Client: The target is a trypsin-like serine protease from unclassified Sorangiineae, possibly a single domain of it.

Target sequence: MTLCSGALVAPNLVLTARHCVAKAITTMPSCDADGRSHNGAHIGEDADPSAIVVYVGDRVQVDRDVPRARAVRTLHPTGHVLCDADVAYVILDRPITGVTILPLRLHDSVQSGDEVVPVGFGGGAANVIGQRRPRERSTVLAVGPAANQDTGAVLGPREFEVDAATCRGDSGGPAIDVHTGEIVGVVSRGGSCSAHGNHVYTRVDAYARLARVAFGAAEREAADVAQR

Starting minibinder: MIIRIYKAMINGKWVEITEEEFRALKRRMDDNEKIPITETRRYRKDGKRYYREATIYPDAVDDNGNPIYLIMEEIEEEEE

Predicted structure:
Amino acid sequence: MTLCSGALVAPNLVLTARHCVAKAITTMPSCDADGRSHNGAHIGEDADPSAIVVYVGDRVQVDRDVPRARAVRTLHPTGHVLCDADVAYVILDRPITGVTILPLRLHDSVQSGDEVVPVGFGGGAANVIGQRRPRERSTVLAVGPAANQDTGAVLGPREFEVDAATCRGDSGGPAIDVHTGEIVGVVSRGGSCSAHGNHVYTRVDAYARLARVAFGAAEREAADVAQR
Amino acid sequence: MIIRIYKAMINGKWVEITEEEFRALKRRMDDNEKIPITETRRYRKDGKRYYREATIYPDAVDDNGNPIYLIMEEIEEEEE
Repeated sequence: MTLCSGALVAPNLVLTARHCVAKAITTMPSCDADGRSHNGAHIGEDADPSAIVVYVGDRVQVDRDVPRARAVRTLHPTGHVLCDADVAYVILDRPITGVTILPLRLHDSVQSGDEVVPVGFGGGAANVIGQRRPRERSTVLAVGPAANQDTGAVLGPREFEVDAATCRGDSGGPAIDVHTGEIVGVVSRGGSCSAHGNHVYTRVDAYARLARVAFGAAEREAADVAQR
Repeated sequence: MIIRIYKAMINGKWVEITEEEFRALKRRMDDNEKIPITETRRYRKDGKRYYREATIYPDAVDDNGNPIYLIMEEIEEEEE
């Protein structure tokens, strides 16, 4: 069972990480600055969409709460390598209402020095999973292609590094630009939960075509459901 | 059994094409170094369950430079 975070970007559409819609991570990523893998494939088969359920709320208790929706389709970059490609969309069987839909930045990249807020359901120091927590304001340290000798991060062209600590369960959660309110990236991989730096995000703008296809598919799914 | 189907978006409609036609159009996209998209879906038809994995090529262009969507679908009937 994989536990991830995500962001509602349309009533029936969730943005998350590619590895969150796979059955399992089979090999931890080792990546170069060209976005290529040093160690082969990192994931195998996609999860069955029907095995993906979404919970909503400021305090989620997976063992008590009822899922608000279930996936019917997933969309992601083709391939089995997470380097430079760790992003996915999940189309839901029903709309989620009463939740703020967040805008995506699809036309511009983040830049080093930009301020962002990561949001996730990760465990934190108390290891309490399921609480929606905006993290402290954080800084984009680098945008790929780059290698950050101070932190050890190696970023492909579609990735950026944030100095915020991200924890287990934060994968797939958004980074939100403080000044614009736009989602600029999703959590892919990182160092220690307590470490500053070496937390790698996938740029959402680098996958604008994927977003367009996902929004179109979600819209068609909603129309199909309404006619039933 | 896995069934493979090739389609192109023509005049707003999905039209089944041959593998040869698909490869010709895909070669043009491969020269453009674009990233395909994988869509995974499960569905029922005529009382049977199917697993569908589609590879979508949204950045292909035809001979005139007009955008053309290509899809290669792989469909497998699931065991009950």

Consultant: All structures and binding effects here are computed, not measured.

Client: Does binding rise after the binder substitution T55->V?

Consultant: Yes, it is predicted to rise. Position 55, in the binder's fourth strand, only grazes target T78 with either side chain. Binder R52 is no longer near the like-charged target R73, but the contacts don't clearly explain the gain. This variant becomes the reference.

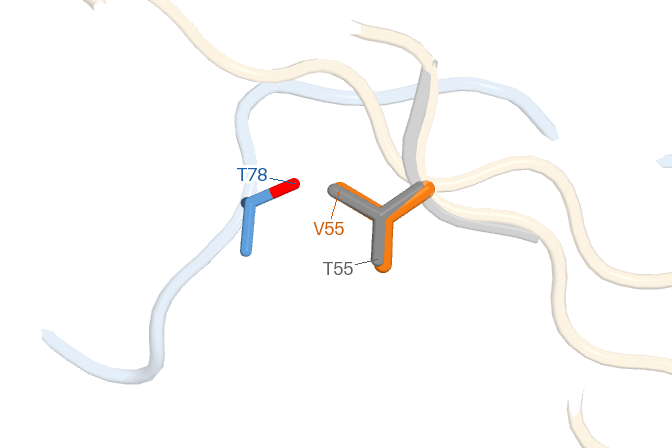
T55->V beside target T78, with the old side chain gray, the new one orange and target residues blue. These views use one predicted model apiece and draw its polar contacts as dashes; some don't hold up in repeat predictions, and the text doesn't count them.

Client: In which direction does E39->Y shift affinity?

Consultant: Sharply downward, by prediction. E39, in the binder's third strand, forms a salt bridge with target R73 and rests against target L75. With tyrosine, no reliable bound arrangement emerges, so its contacts are unknown and poor accommodation of the ring is only a guess. E39 stays.

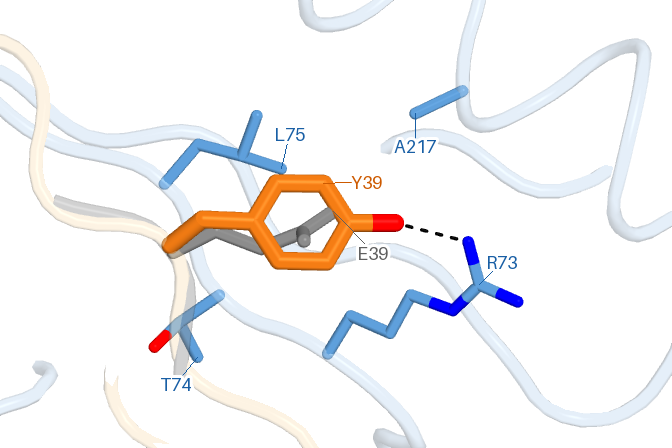
E39->Y with target R73, T74, L75 and A217.

Client: What's the verdict on E39->F?

Consultant: Unfavourable, with weaker binding predicted. Phenylalanine gives up the salt bridge and lies against target R73, L75, V213 and A217. Touching more residues doesn't help, which suggests that a bulky aromatic ring suits this spot poorly. The reference is unchanged.

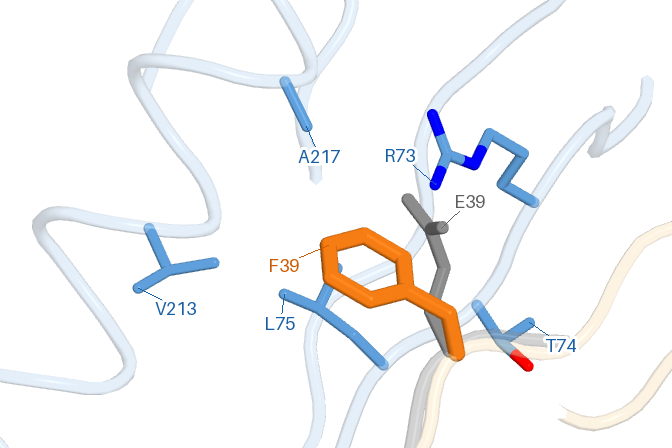
E39->F among target R73, L75, V213 and A217.

Client: Might the P36->K variant bind more poorly?

Consultant: No, predicted binding is similar. P36, in the loop before the binder's third strand, nestles against target T78 and hydrogen-bonds to it through the backbone. Lysine preserves all of that, while binder I35 trades target R158 and Y207 for R209. Proline is retained.

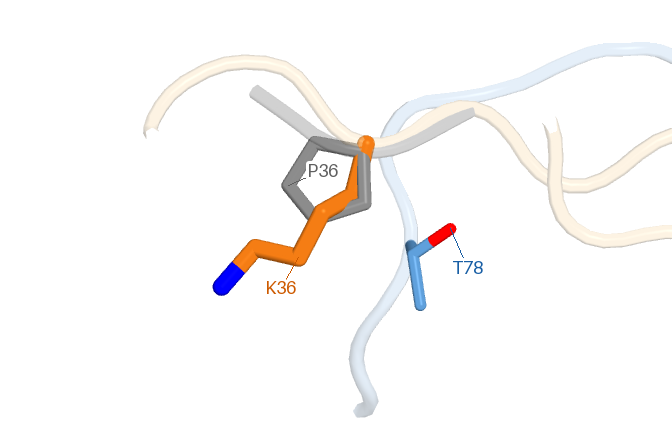
P36->K next to target T78.

Client: Tell me whether R41->E affects binding.

Consultant: It doesn't appear to in the predictions. R41, in the binder's third strand, lies against target R73, positive beside positive. Glutamate keeps the contact and turns it into a salt bridge. That looks attractive, but the cost of shedding water may cancel the benefit. R41 remains.

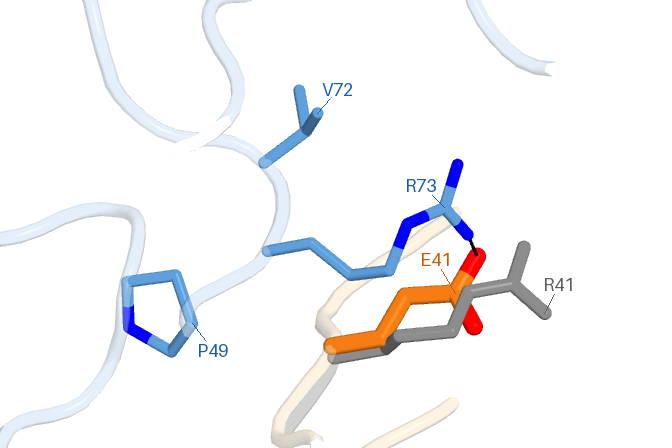
R41->E with target P49, V72 and R73.

Client: Is I35->M an upgrade or a downgrade?

Consultant: Neither; it is modelled as a sideways move. In this binder loop, isoleucine and methionine both lean on target R158 and Y207. One hydrophobic side chain seems to serve as well as the other, and the reference stands.

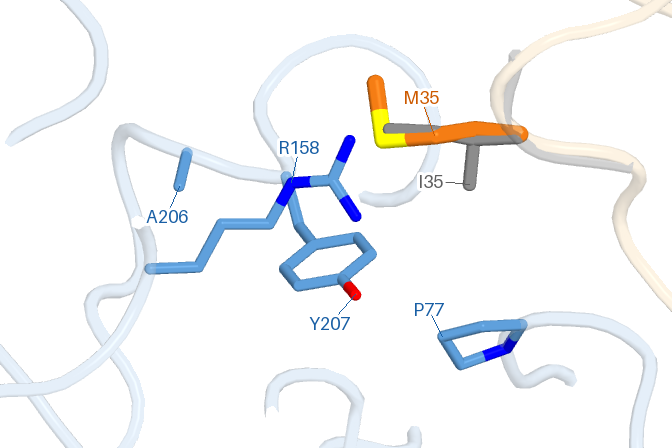
I35->M near target P77, R158, A206 and Y207.

Client: Does binding rise after K26->T?

Consultant: No, it is predicted to stay flat. K26, in the binder's first helix, just brushes target T78, and the shorter threonine makes no lasting contact. There is apparently little to lose here. The substitution is set aside.

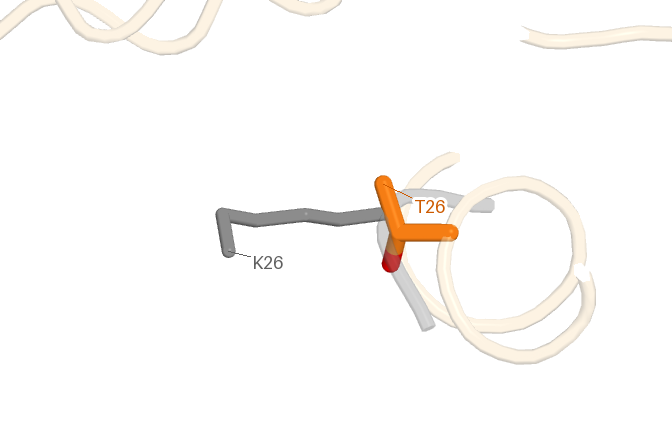
K26->T, with the old binder overlaid on the new pose and no target residue near enough to draw.

Client: Which way does T38->S move affinity?

Consultant: Neither way; computed affinity is about the same. T38, in the binder's third strand, pairs its backbone with target H76 and hydrogen-bonds to target T78. Serine keeps those bonds, though it nestles against T78 instead of H76. The backbone and hydroxyl probably matter more than the methyl group. The reference keeps threonine.

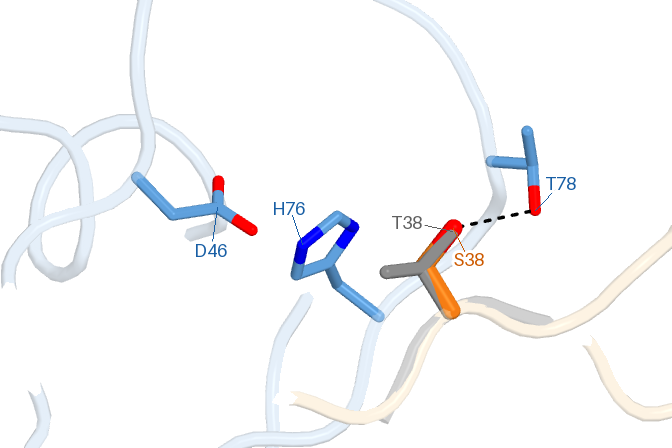
T38->S with target D46, H76 and T78.

Client: What's the verdict on I35->D?

Consultant: Favourable: predicted binding improves. Isoleucine's packing against target R158 and Y207 gives way to a salt bridge with R158. Since methionine changed little, the likely lesson is that this loop position does better complementing the arginine's charge than offering it a hydrophobic surface. D35 joins V55 in the reference.

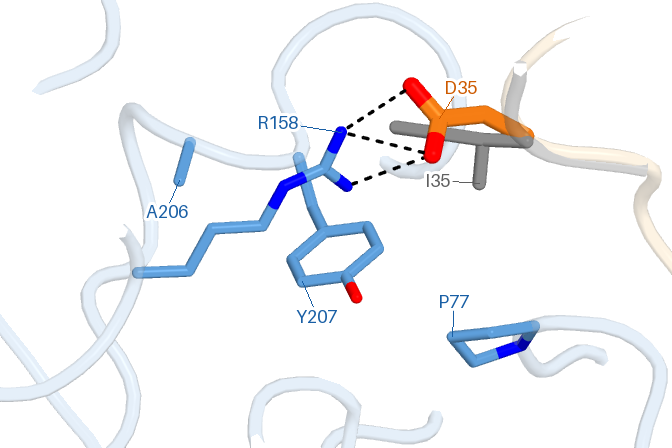
I35->D near target P77, R158, A206 and Y207.

Client: Might K34->A be expected to bind more poorly?

Consultant: No, similar binding is expected. Binder loop residue K34 sits near the like-charged target R158, whereas alanine merely skims target R209. Removing the charge brings no clear gain, so any repulsion is probably mild. K34 stays.

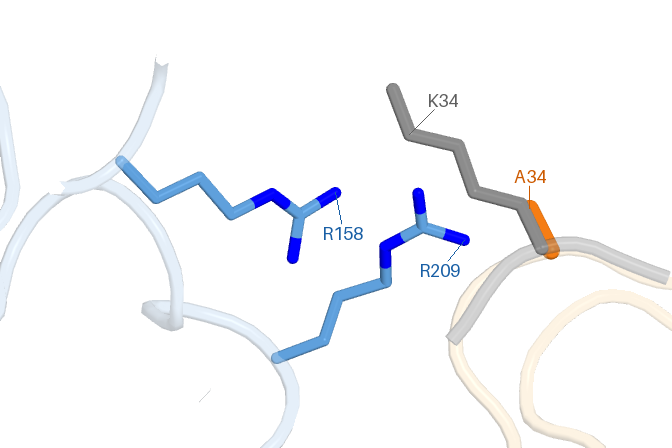
K34->A with target R158 and R209.

Client: Does E53->H affect how the binder binds?

Consultant: Not appreciably, as modelled. E53, in the binder's fourth strand, puts a negative charge near target D46. Histidine removes that pairing but hardly reaches D46, so it seems to offer little in its place. It isn't adopted.

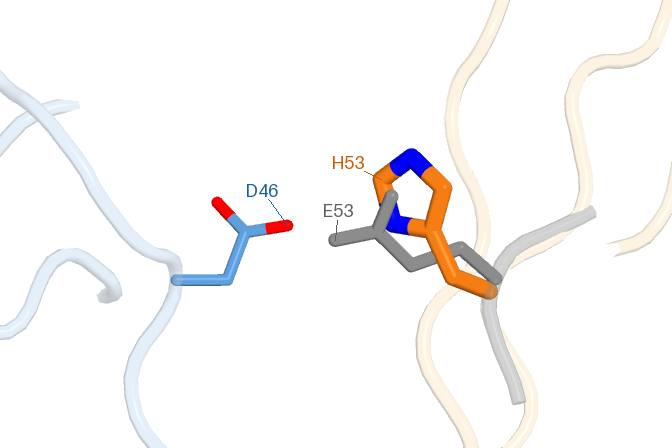
E53->H beside target D46.

Client: Is the P36->L variant an upgrade or a downgrade?

Consultant: A predicted downgrade. Leucine keeps the backbone-to-backbone hydrogen bond with target T78 but loses the other hydrogen bond and the packing there. Binder K34 gains a salt bridge with target D84 and a hydrogen bond to the backbone of target G35, suggesting that the loop shifts. Lysine preserved the T78 contacts and was tolerated, so those contacts may matter more than proline itself. P36 stays.

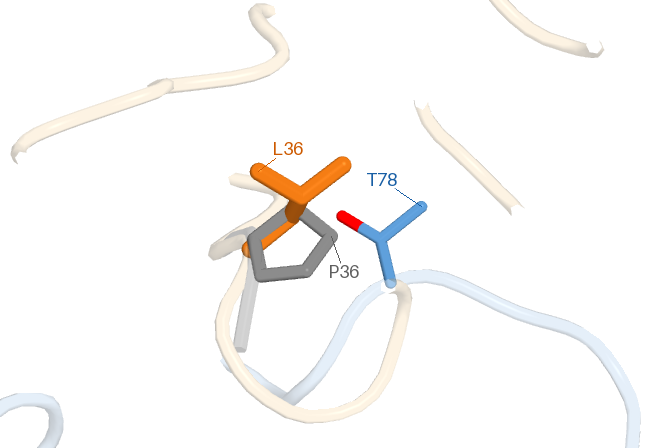
P36->L next to target T78.

Client: Does binding rise after E39->Q?

Consultant: No, the prediction stays flat. Glutamine loses the salt bridge with target R73 but still rests on target L75. The charge therefore seems dispensable, and the trouble with phenylalanine and tyrosine more likely comes from their rings. The reference keeps glutamate.

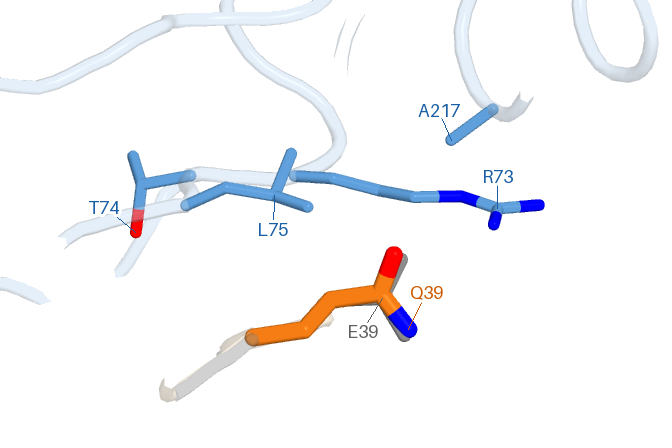
E39->Q with target R73, T74, L75 and A217.

Client: In which direction does K34->R shift affinity?

Consultant: Neither direction; predicted affinity holds steady. The positive charge in this binder loop now lies near target R209 instead of R158, exchanging one like-charged neighbour for another. As with alanine, the position seems tolerant, and lysine remains.

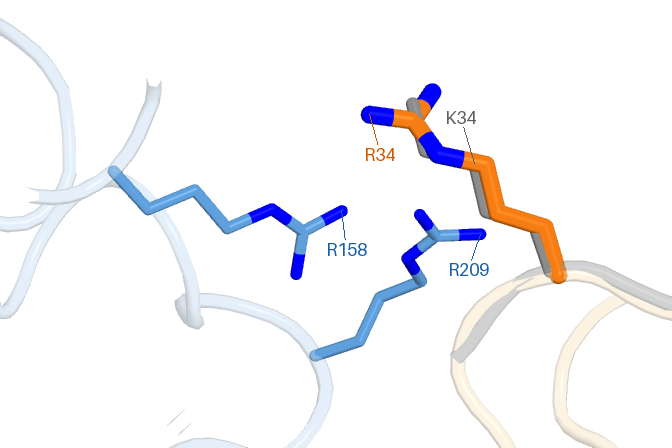
K34->R with target R158 and R209.

Client: What's the verdict on I37->V?

Consultant: Favourable, with stronger binding predicted. I37, in the binder's third strand, sits against target L210 and V213 and hydrogen-bonds through its backbone to target T78. Valine keeps these contacts and adds target L75. Binder K34, E39 and I56 also settle against target R209, R73 and V213, respectively. The smaller side chain may let the surfaces close together. V37 is carried forward.

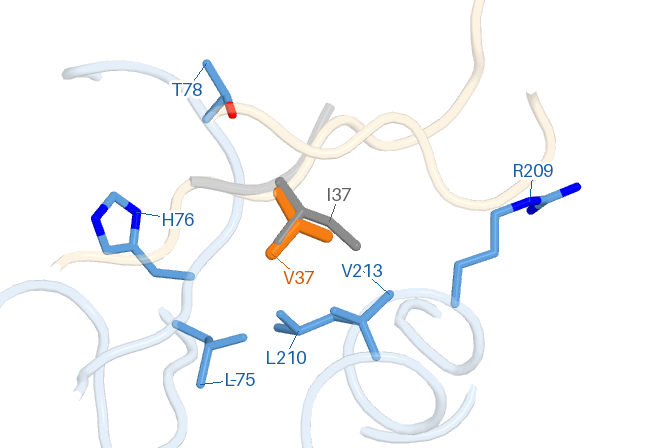
I37->V among target L75, H76, T78, R209, L210 and V213.

Client: Which design comes out best overall?

Consultant: The one combining T55->V, I35->D and I37->V. It is predicted to bind far better than the starting design, with a confidently modelled interface.

Final sequence: MIIRIYKAMINGKWVEITEEEFRALKRRMDDNEKDPVTETRRYRKDGKRYYREAVIYPDAVDDNGNPIYLIMEEIEEEEE

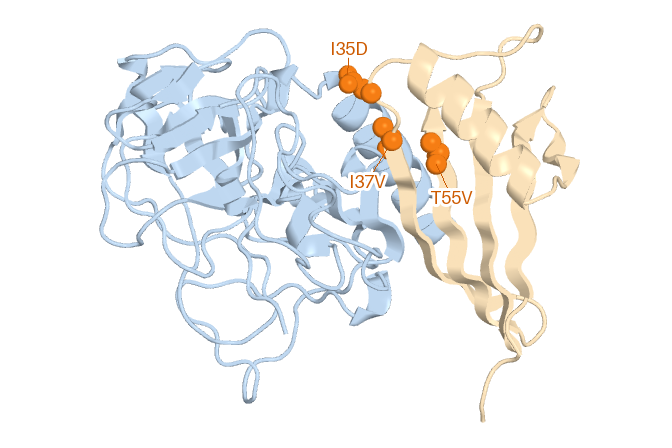
The final complex, with the target pale blue, the binder pale orange and side chains that differ from the start as orange spheres.

Client: So what does this target want from a binder?

Consultant: The predictions favour a strand laid alongside the target's own, with the backbones of binder positions 36, 38 and 40 bonded to target T78, H76 and T74. Position 36 needs to keep its hold on T78, as proline and lysine do, and threonine or serine suits 38. A compact hydrophobic side chain at 37 fits the patch formed by target L75, L210 and V213, and valine is also preferred at 55.

Aspartate is favoured at binder position 35, where it ends up pairing with target R158 and R209. Binder D59 pairs with target R209 and R212, and binder R42 and T40 engage target D48 and D46, though no trial tests these. Glutamate or glutamine suits position 39.

The predictions argue against aromatic rings at 39 and leucine at 36. They also give little reason to fix every like-charge pairing, since doing so at 34, 41 or 53 brings no clear gain.